Mutating a nanobody against a GrpB family protein

The nanobody covered a surface of its target, a GrpB family protein, formed by a proline-rich N-terminal loop, several strands and neighbouring helices. All structures and outcomes here were computed, not measured.

Target sequence: MPTFEEITRHTEPDPDGNPWVQGPPPSAVVELVPYNPQWPQRYRDLVEAVREALGTAVLATQHVGSTSVPGLAAKDVIDIDLTVADPRDEAAYVPALERLGYVLVIREPWWHEHRCLRLEDPAANLHVFGPDCPEIIRHRMFRDWLRDNPDDRALYERGKRAAIPGGGTMMAYNLRKQDVIREIYERMFRAAGML

Starting nanobody: QVQLQESGGGLVQPGGSLRLSCAASGFTLRNADMSWVRQAPGEGREWVSGIEGYSGSTDYADSVKGRFTIARDNVKNTLYLLMDSLKSDDTAVYYCAKLSYNYGDPWGLVFVSWGQGTQVTVSS

Predicted starting complex, target first:
Amino acid sequence: MPTFEEITRHTEPDPDGNPWVQGPPPSAVVELVPYNPQWPQRYRDLVEAVREALGTAVLATQHVGSTSVPGLAAKDVIDIDLTVADPRDEAAYVPALERLGYVLVIREPWWHEHRCLRLEDPAANLHVFGPDCPEIIRHRMFRDWLRDNPDDRALYERGKRAAIPGGGTMMAYNLRKQDVIREIYERMFRAAGML
Amino acid sequence: QVQLQESGGGLVQPGGSLRLSCAASGFTLRNADMSWVRQAPGEGREWVSGIEGYSGSTDYADSVKGRFTIARDNVKNTLYLLMDSLKSDDTAVYYCAKLSYNYGDPWGLVFVSWGQGTQVTVSS
């Protein structure tokens, strides 16, 4: 079980790291759609297929990201956290996920040995972590906070919309919205008694 | 290993122009998200402009849009900020910075490397 310090720590990226396995995608337009009440069922269907393909290699799954928060506008992409015994052992999970149509797109050994596999249809990001990873807890806390705190949910949605004025880069979009996210993180951690 | 060295600052009159340079070493500039950030005396840091590594797409703060241009020379591994129509409000130390992020971390982008800065002073 991670300590409160490990959960509240913001891990800096490796300045020399290149996470993209397939090369970075071309620039894309950020498009937010209204909350889709079918997203929870889509998550469950996706996880059912993953569990069938991986069997006992699946230690846990959770629905994360904005599609896991009812009433929150989001990109139409399901974010899933998958816990496996060791993310470094790609042979244990990547080939089976590839047979389902996933592609390994992210490898971040400097950040929790994280991997991400992308499915195009239905659109999903499958984030692979090991047991006791602090980021799984942070993802769940952020989701649950937004579910339970309508003011911060509304603030987050306004921040996302304000970050998309007429295009621009993904870098600028992320910079414009992250102050809002960081403010919410601090409230969340304080409310949990971790700060 | 990653090093950024700014140059080209100085004293200039309002309406004048300057070109800032940022020599990068230890990484390939073409592959990196980069920004110019400035800090006026007694103020916080203000993001000025950025360029995405792979795509080459650029963006600007509203306060400088139309007056400043970010550019890069991938052969010289050098980032530039071309500043025209300078105003007294542009007086600041200008930093070149490399950005990165952990994919799937909502915490967002982190400025992982900074240069030492170059002073720009616009005075009448």
């Amino acid at each position: 079980m991670p300590t409160f310090e490990e959960i509240t720590r913001h891990t800096e990226p490796d300045p020399d790291g290149n996470p993209w396995v397939q090369g970075p995608p071309p620039s894309a337009v950020v498009e937010l759609v209204p909350y889709n009440p079918q997203w929870p069922q889509r998550y469950r269907d996706l996880v059912e297929a993953v569990r069938e393909a991986l069997g006992t290699a699946v230690l846990a799954t959770q629905h994360v990201g904005s599609t896991s928060v009812p009433g929150l506008a989001a990109k139409d992409v399901i974010d899933i956290d998958l816990t496996v015994a060791d993310p470094r052992d790609e042979a244990a999970y990547v080939p089976a996920l590839e047979r389902l149509g996933y592609v390994l797109v992210i490898r971040e050994p400097w950040w929790h040995e994280h991997r991400c596999l992308r499915l195009e249809d239905p659109a999903a990001n499958l984030h692979v972590f090991g047991p006791d990873c602090p980021e799984i807890i942070r993802h769940r806390m952020f989701r649950d906070w937004l579910r339970d705190n309508p003011d911060d949910r509304a603030l987050y949605e306004r921040g996302k919309r304000a970050a998309i004025p007429g295009g621009g880069t993904m870098m600028a979009y992320n910079l414009r919205k992250q102050d809002v996210i960081r403010e919410i993180y601090e409230r969340m951690f304080r409310a949990a008694g971790m700060l | 290993q990653v090093q950024l060295q700014e140059s080209g600052g100085g004293l200039v009159q309002p309406g004048g122009s300057l070109r800032l340079s940022c020599a990068a070493s230890g990484f390939t500039l073409r592959n990196a998200d980069m920004s110019w950030v400035r800090q006026a005396p007694g103020e916080g840091r203000e993001w000025v402009s950025g360029i995405e590594g792979y795509s080459g797409s650029t963006d600007y703060a509203d306060s400088v849009k139309g007056r400043f241009t970010i550019a890069r020379d991938n052969v010289k591994n050098t980032l530039y900020l071309l500043m025209d129509s300078l105003k007294s409000d542009d007086t600041a130390v200008y930093y070149c910075a490399k950005l990165s992020y952990n994919y799937g971390d909502p915490w967002g982008l982190v400025f992982v490397s900074w240069g030492q800065g170059t002073q720009v002073t616009v005075s009448s």

Numbering runs sequentially along each chain, not by an antibody scheme. At the start, the binder's CDR3 made most of the contacts, reaching from target P13 and W20 to L175 and Y185, while CDR2 lay against target P24 and T169 to A172.

Step 1. Y101F, in CDR3, had no clear predicted effect, so the starting design remained the current lead. With or without its hydroxyl, the ring only grazed target P13, W20 and E108.

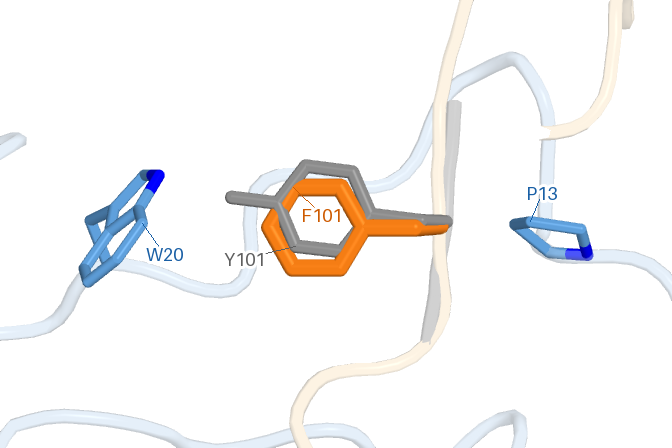
Y101F near target P13 and W20, with the old side chain gray, the new one orange and target residues blue. These views use one predicted model apiece and draw its polar contacts as dashes; the text goes by what most predictions agree on, which may be fewer bonds.

Step 2. F111H, in CDR3, outperformed the start by a wide margin in silico and became the current lead. Phenylalanine had rested on target L175, whereas histidine lay against target H10, E12 and P13 and hydrogen-bonded to the T11 backbone. A ring with polar nitrogens plausibly suited this loop's available backbone. The pose also shifted, adding a bond from the binder's T28 backbone to target D16 and rearranging CDR2 contacts, so the benefit may not have been purely local.

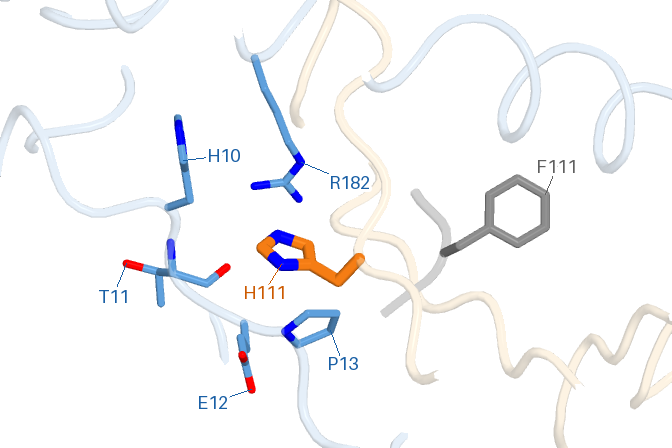
F111H with target H10 to P13 and R182, the old binder overlaid on the new pose.

Step 3. W107I, in CDR3, performed about like the current lead and was not kept. Tryptophan had contacted target G65, F142, R143, Y156 and their neighbours, with a hydrogen bond to the H139 backbone. Isoleucine lay against target F142, I181 and Y185, and its backbone bonded to target K177. One set of contacts apparently compensated for the other.

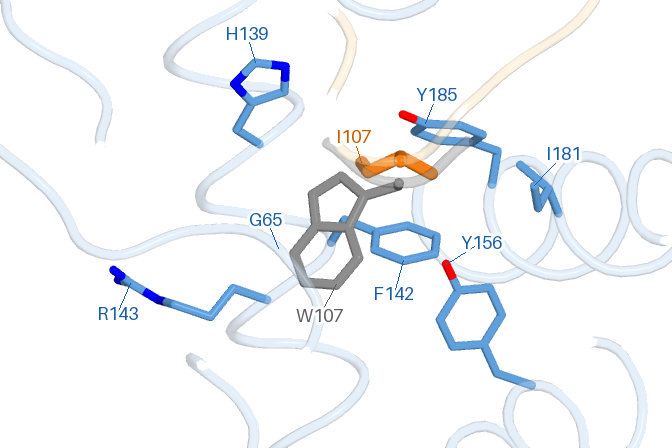
W107I among target G65, F142, Y156, I181 and Y185.

Step 4. E52Y, in CDR2, was predicted to bind more tightly and was carried forward. Glutamate had hydrogen-bonded to target S27 and touched M171. Tyrosine packed against both and bonded to target T169 and the backbone of M170 and M171, while binder D59 gained a bond to target T169. The ring probably supplied packing while presenting its hydroxyl to the start of this helix.

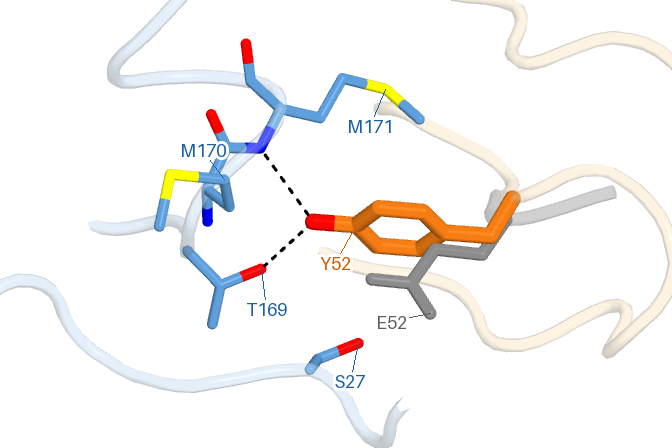
E52Y beside target S27, T169, M170 and M171.

Step 5. Y103L, in CDR3, underperformed in silico and was dropped. Leucine retained the contacts with target P19, W20, I106 and E108, including the backbone bond to E108, but may have covered this patch less well than a flat ring. Elsewhere, binder D105 approached the like-charged target E135, and binder Y101 lost target N174.

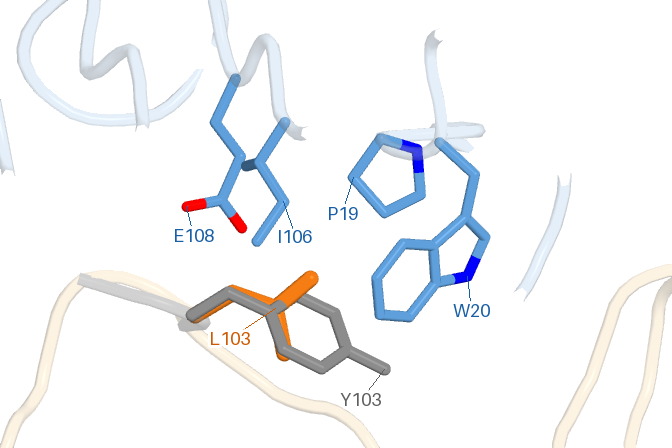
Y103L against target P19, W20, I106 and E108.

Step 6. W107D had a positive predicted effect and joined the current lead. Aspartate gave up much of tryptophan's packing but still touched target F142 and Y156, bonding to Y156 through its side chain and to target K177 through its backbone. These polar contacts seemed to matter more than bulk, even though binder D105 came close to target E135. Binder S55 and L99 also gained contacts with target P24 and M171, respectively.

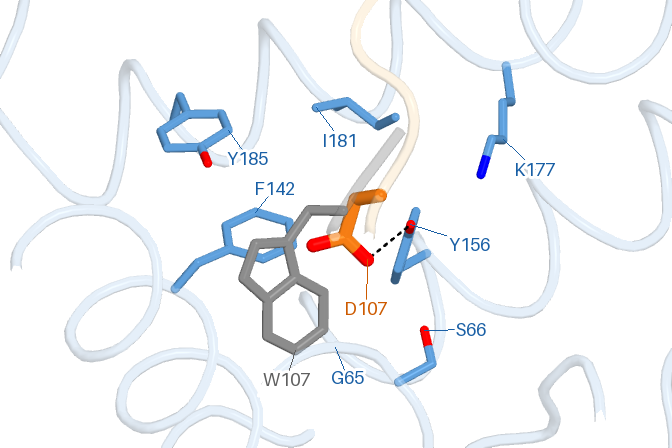
W107D with target F142, Y156, K177 and surrounding residues.

Step 7. D107F was predicted to bind more weakly, so aspartate stayed. Phenylalanine recovered several of tryptophan's contacts, including target G65, R143 and L146, but lost the bond to target K177 and bonded to Y156 only through its own backbone. This again suggested that hydrophobic packing could not replace aspartate's polar interactions.

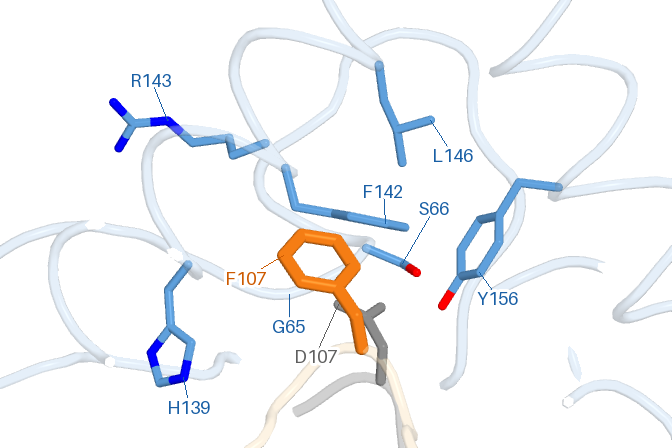
D107F among target G65, F142, R143, L146 and Y156.

Step 8. G104F, in CDR3, had a large negative predicted effect and was discarded. The glycine backbone had bonded to target H139. Phenylalanine instead reached target W20, V105, I106 and C116, with a backbone bond to H127, while binder N102 lost its bond to target T11. Accommodating the ring probably pulled the loop out of position.

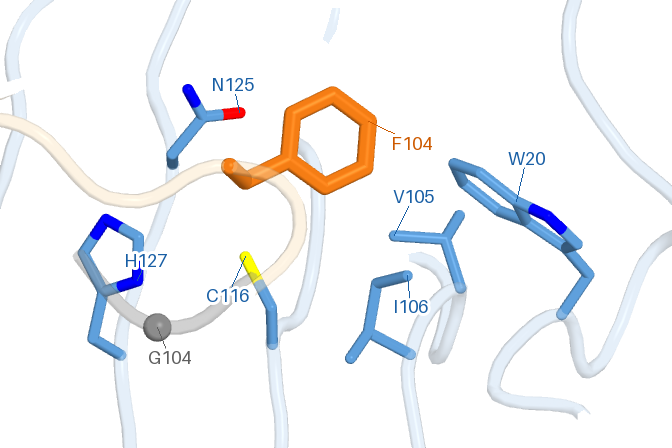
G104F with target W20, V105, I106, C116 and H127, the old binder overlaid on the new pose.

Step 9. I51V, in CDR2, left the prediction essentially unchanged and was not adopted. Both side chains only brushed target M171. New backbone bonds from binder G108 and V110 to target Q178 brought no evident benefit.

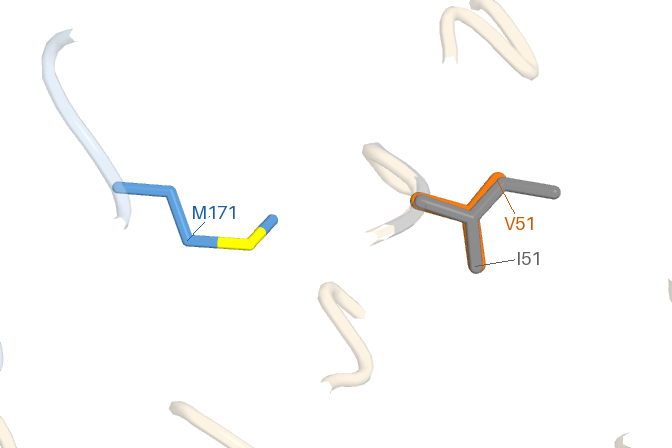
I51V near target M171.

Step 10. V110M, in CDR3, roughly matched the current lead in silico, and valine was retained. Valine had touched target N174 and Q178, with a backbone bond to R182. Methionine kept these and added packing against target L175 and a backbone bond to Q178. The flexible chain seemed tolerated without being useful.

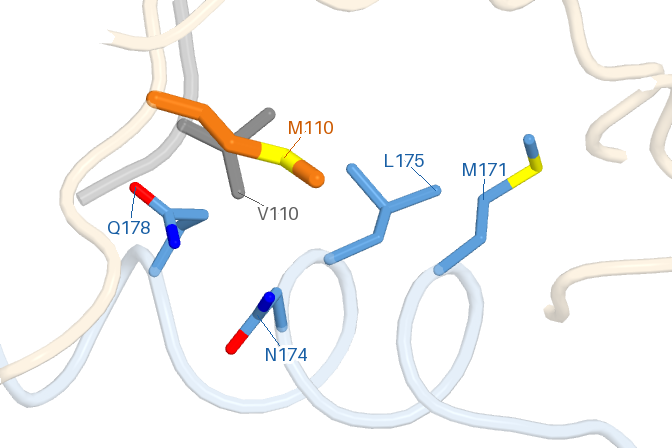
V110M alongside target M171, N174, L175 and Q178.

Step 11. Y54W, in CDR2, was neutral in silico and was set aside. Both rings lay against target N18, W20 and P24. Tyrosine's hydrogen bond to the target G17 backbone disappeared, so either it contributed little or the larger ring made up for it.

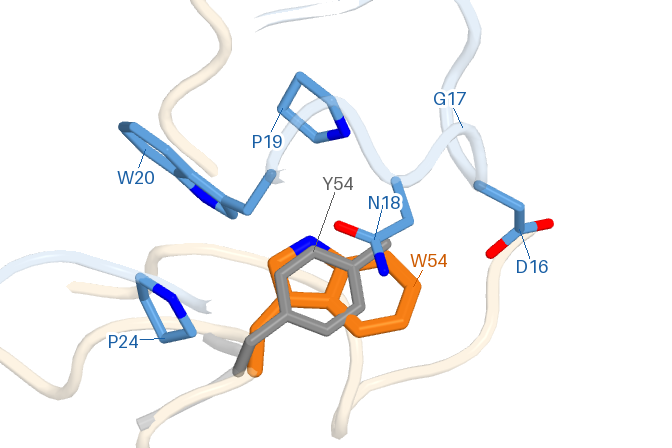
Y54W beside target G17, N18, W20 and P24.

Step 12. T28K, in CDR1, made little predicted difference and was not kept. The backbone bond to target D16 persisted, while threonine's side-chain bond gave way to simple packing. Despite the opposite charges, no salt bridge appeared.

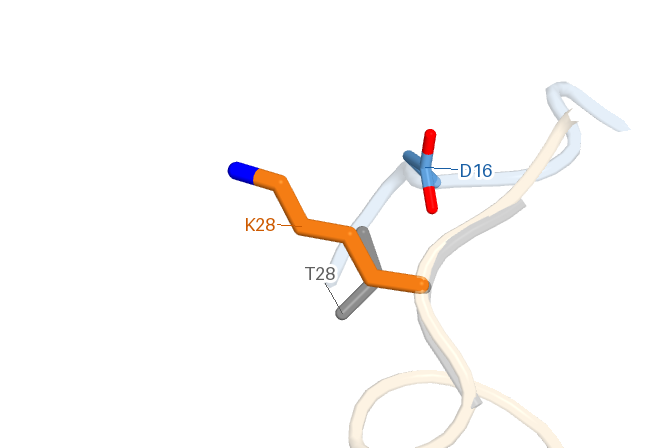
T28K next to target D16.

Step 13. Y101V was predicted to bind about as tightly as the current lead, which stood. By now tyrosine rested on target N174, whereas valine scarcely reached it or target P13 and E108. That ring contact therefore seemed dispensable.

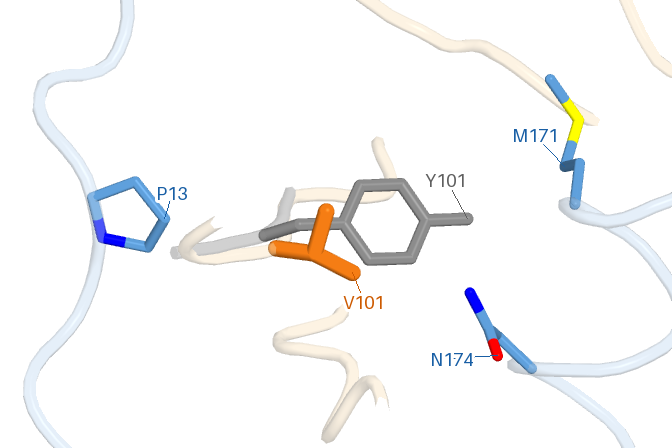
Y101V near target P13, M171 and N174.

Step 14. Y103F ran level with the current lead in silico and was not adopted. Phenylalanine preserved the contacts with target P19, W20, I106 and E108. Taken with the leucine result, this suggested that the aromatic ring mattered and the hydroxyl did not.

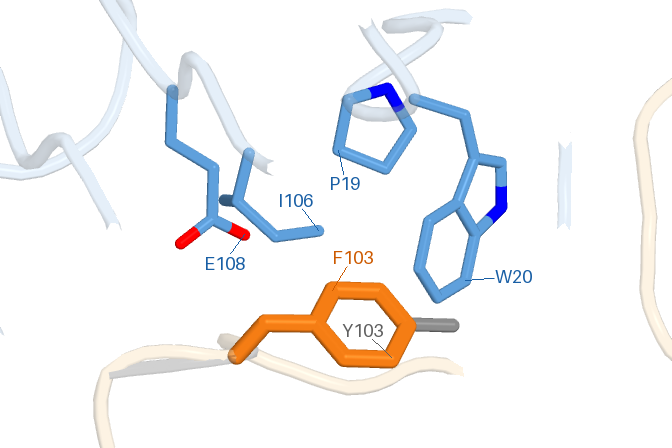
Y103F against target P19, W20, I106 and E108.

Step 15. V110Y was predicted to bind far more weakly and was rejected. Tyrosine kept valine's contacts, added target M171 and L175, and gained a backbone bond to target Q178. Binder Y101 lost target N174, but a similar loss had been harmless in step 13. The contacts did not explain the drop, although a rigid ring might crowd the helix where methionine could bend.

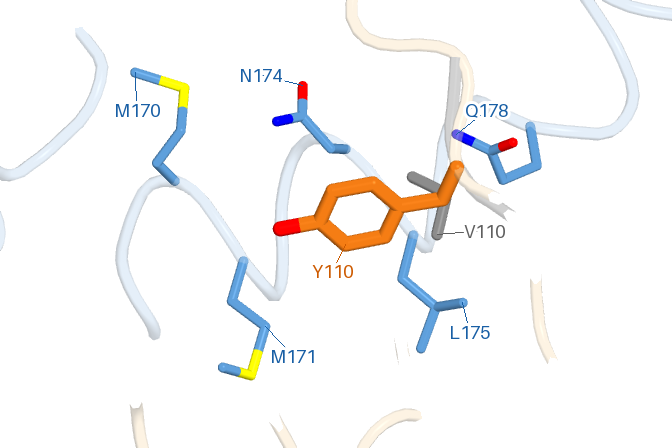
V110Y alongside target M170, M171, N174, L175 and Q178.

Step 16. G26W, in CDR1, had no appreciable predicted effect and was left out. Glycine had only skimmed target P15, and tryptophan found no consistent partner, as might be expected at the rim of an interface.

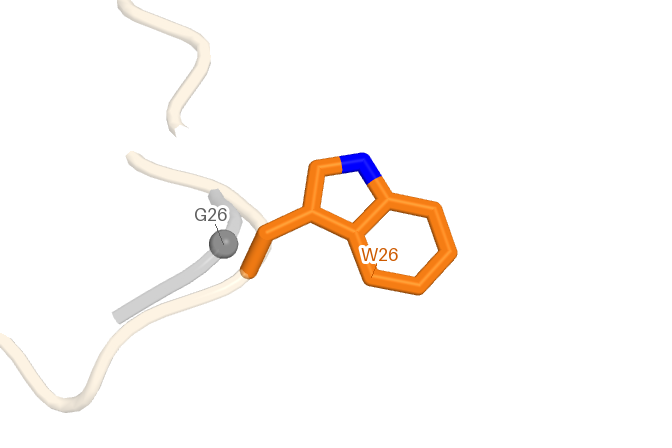
G26W, with no target residue close enough to be drawn.

Step 17. G104L underperformed the current lead in silico, so glycine stayed. Leucine touched target I106 and C116, but the backbone bond to target H139 was lost, as was the bond from binder N102 to target T11. Phenylalanine had shown both losses too, suggesting that this turn of the loop needed glycine's small size or flexibility.

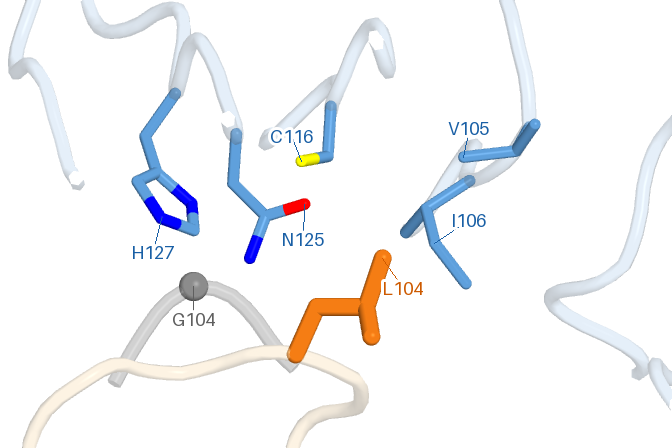
G104L with target V105, I106, C116 and H127, the old binder overlaid on the new pose.

The best design overall was E52Y+W107D+F111H. It far outperformed the start in silico, and its interface was predicted with confidence.

Final nanobody: QVQLQESGGGLVQPGGSLRLSCAASGFTLRNADMSWVRQAPGEGREWVSGIYGYSGSTDYADSVKGRFTIARDNVKNTLYLLMDSLKSDDTAVYYCAKLSYNYGDPDGLVHVSWGQGTQVTVSS

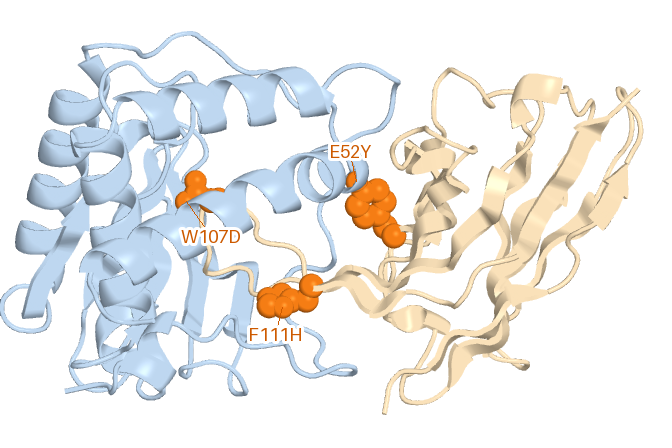
The whole final complex, with the target pale blue, the binder pale orange and the mutated side chains as orange spheres.

Against this target, the predictions favored an interface carried by CDR3 and supported by CDR2, with well-placed hydrogen-bonding side chains at key sites. These were binder H111 against the target loop from H10 to P13, binder Y52 at target T169 to M171, and the small, polar binder D107 beside target Y156. They also favored an aromatic ring at binder position 103, facing target P19, W20 and I106, glycine at binder 104, and valine or methionine at binder 110. Either tyrosine or tryptophan served at binder 54, and binder positions 26, 28, 51 and 101 were indifferent to the mutations tried.

The binder residues to avoid, by the same predictions, were bulky side chains at 104, tyrosine at 110, leucine at 103 and an aromatic ring in place of aspartate at 107. Several of these touched more of the target yet fared worse, so added hydrophobic contact alone was a poor guide to predicted binding.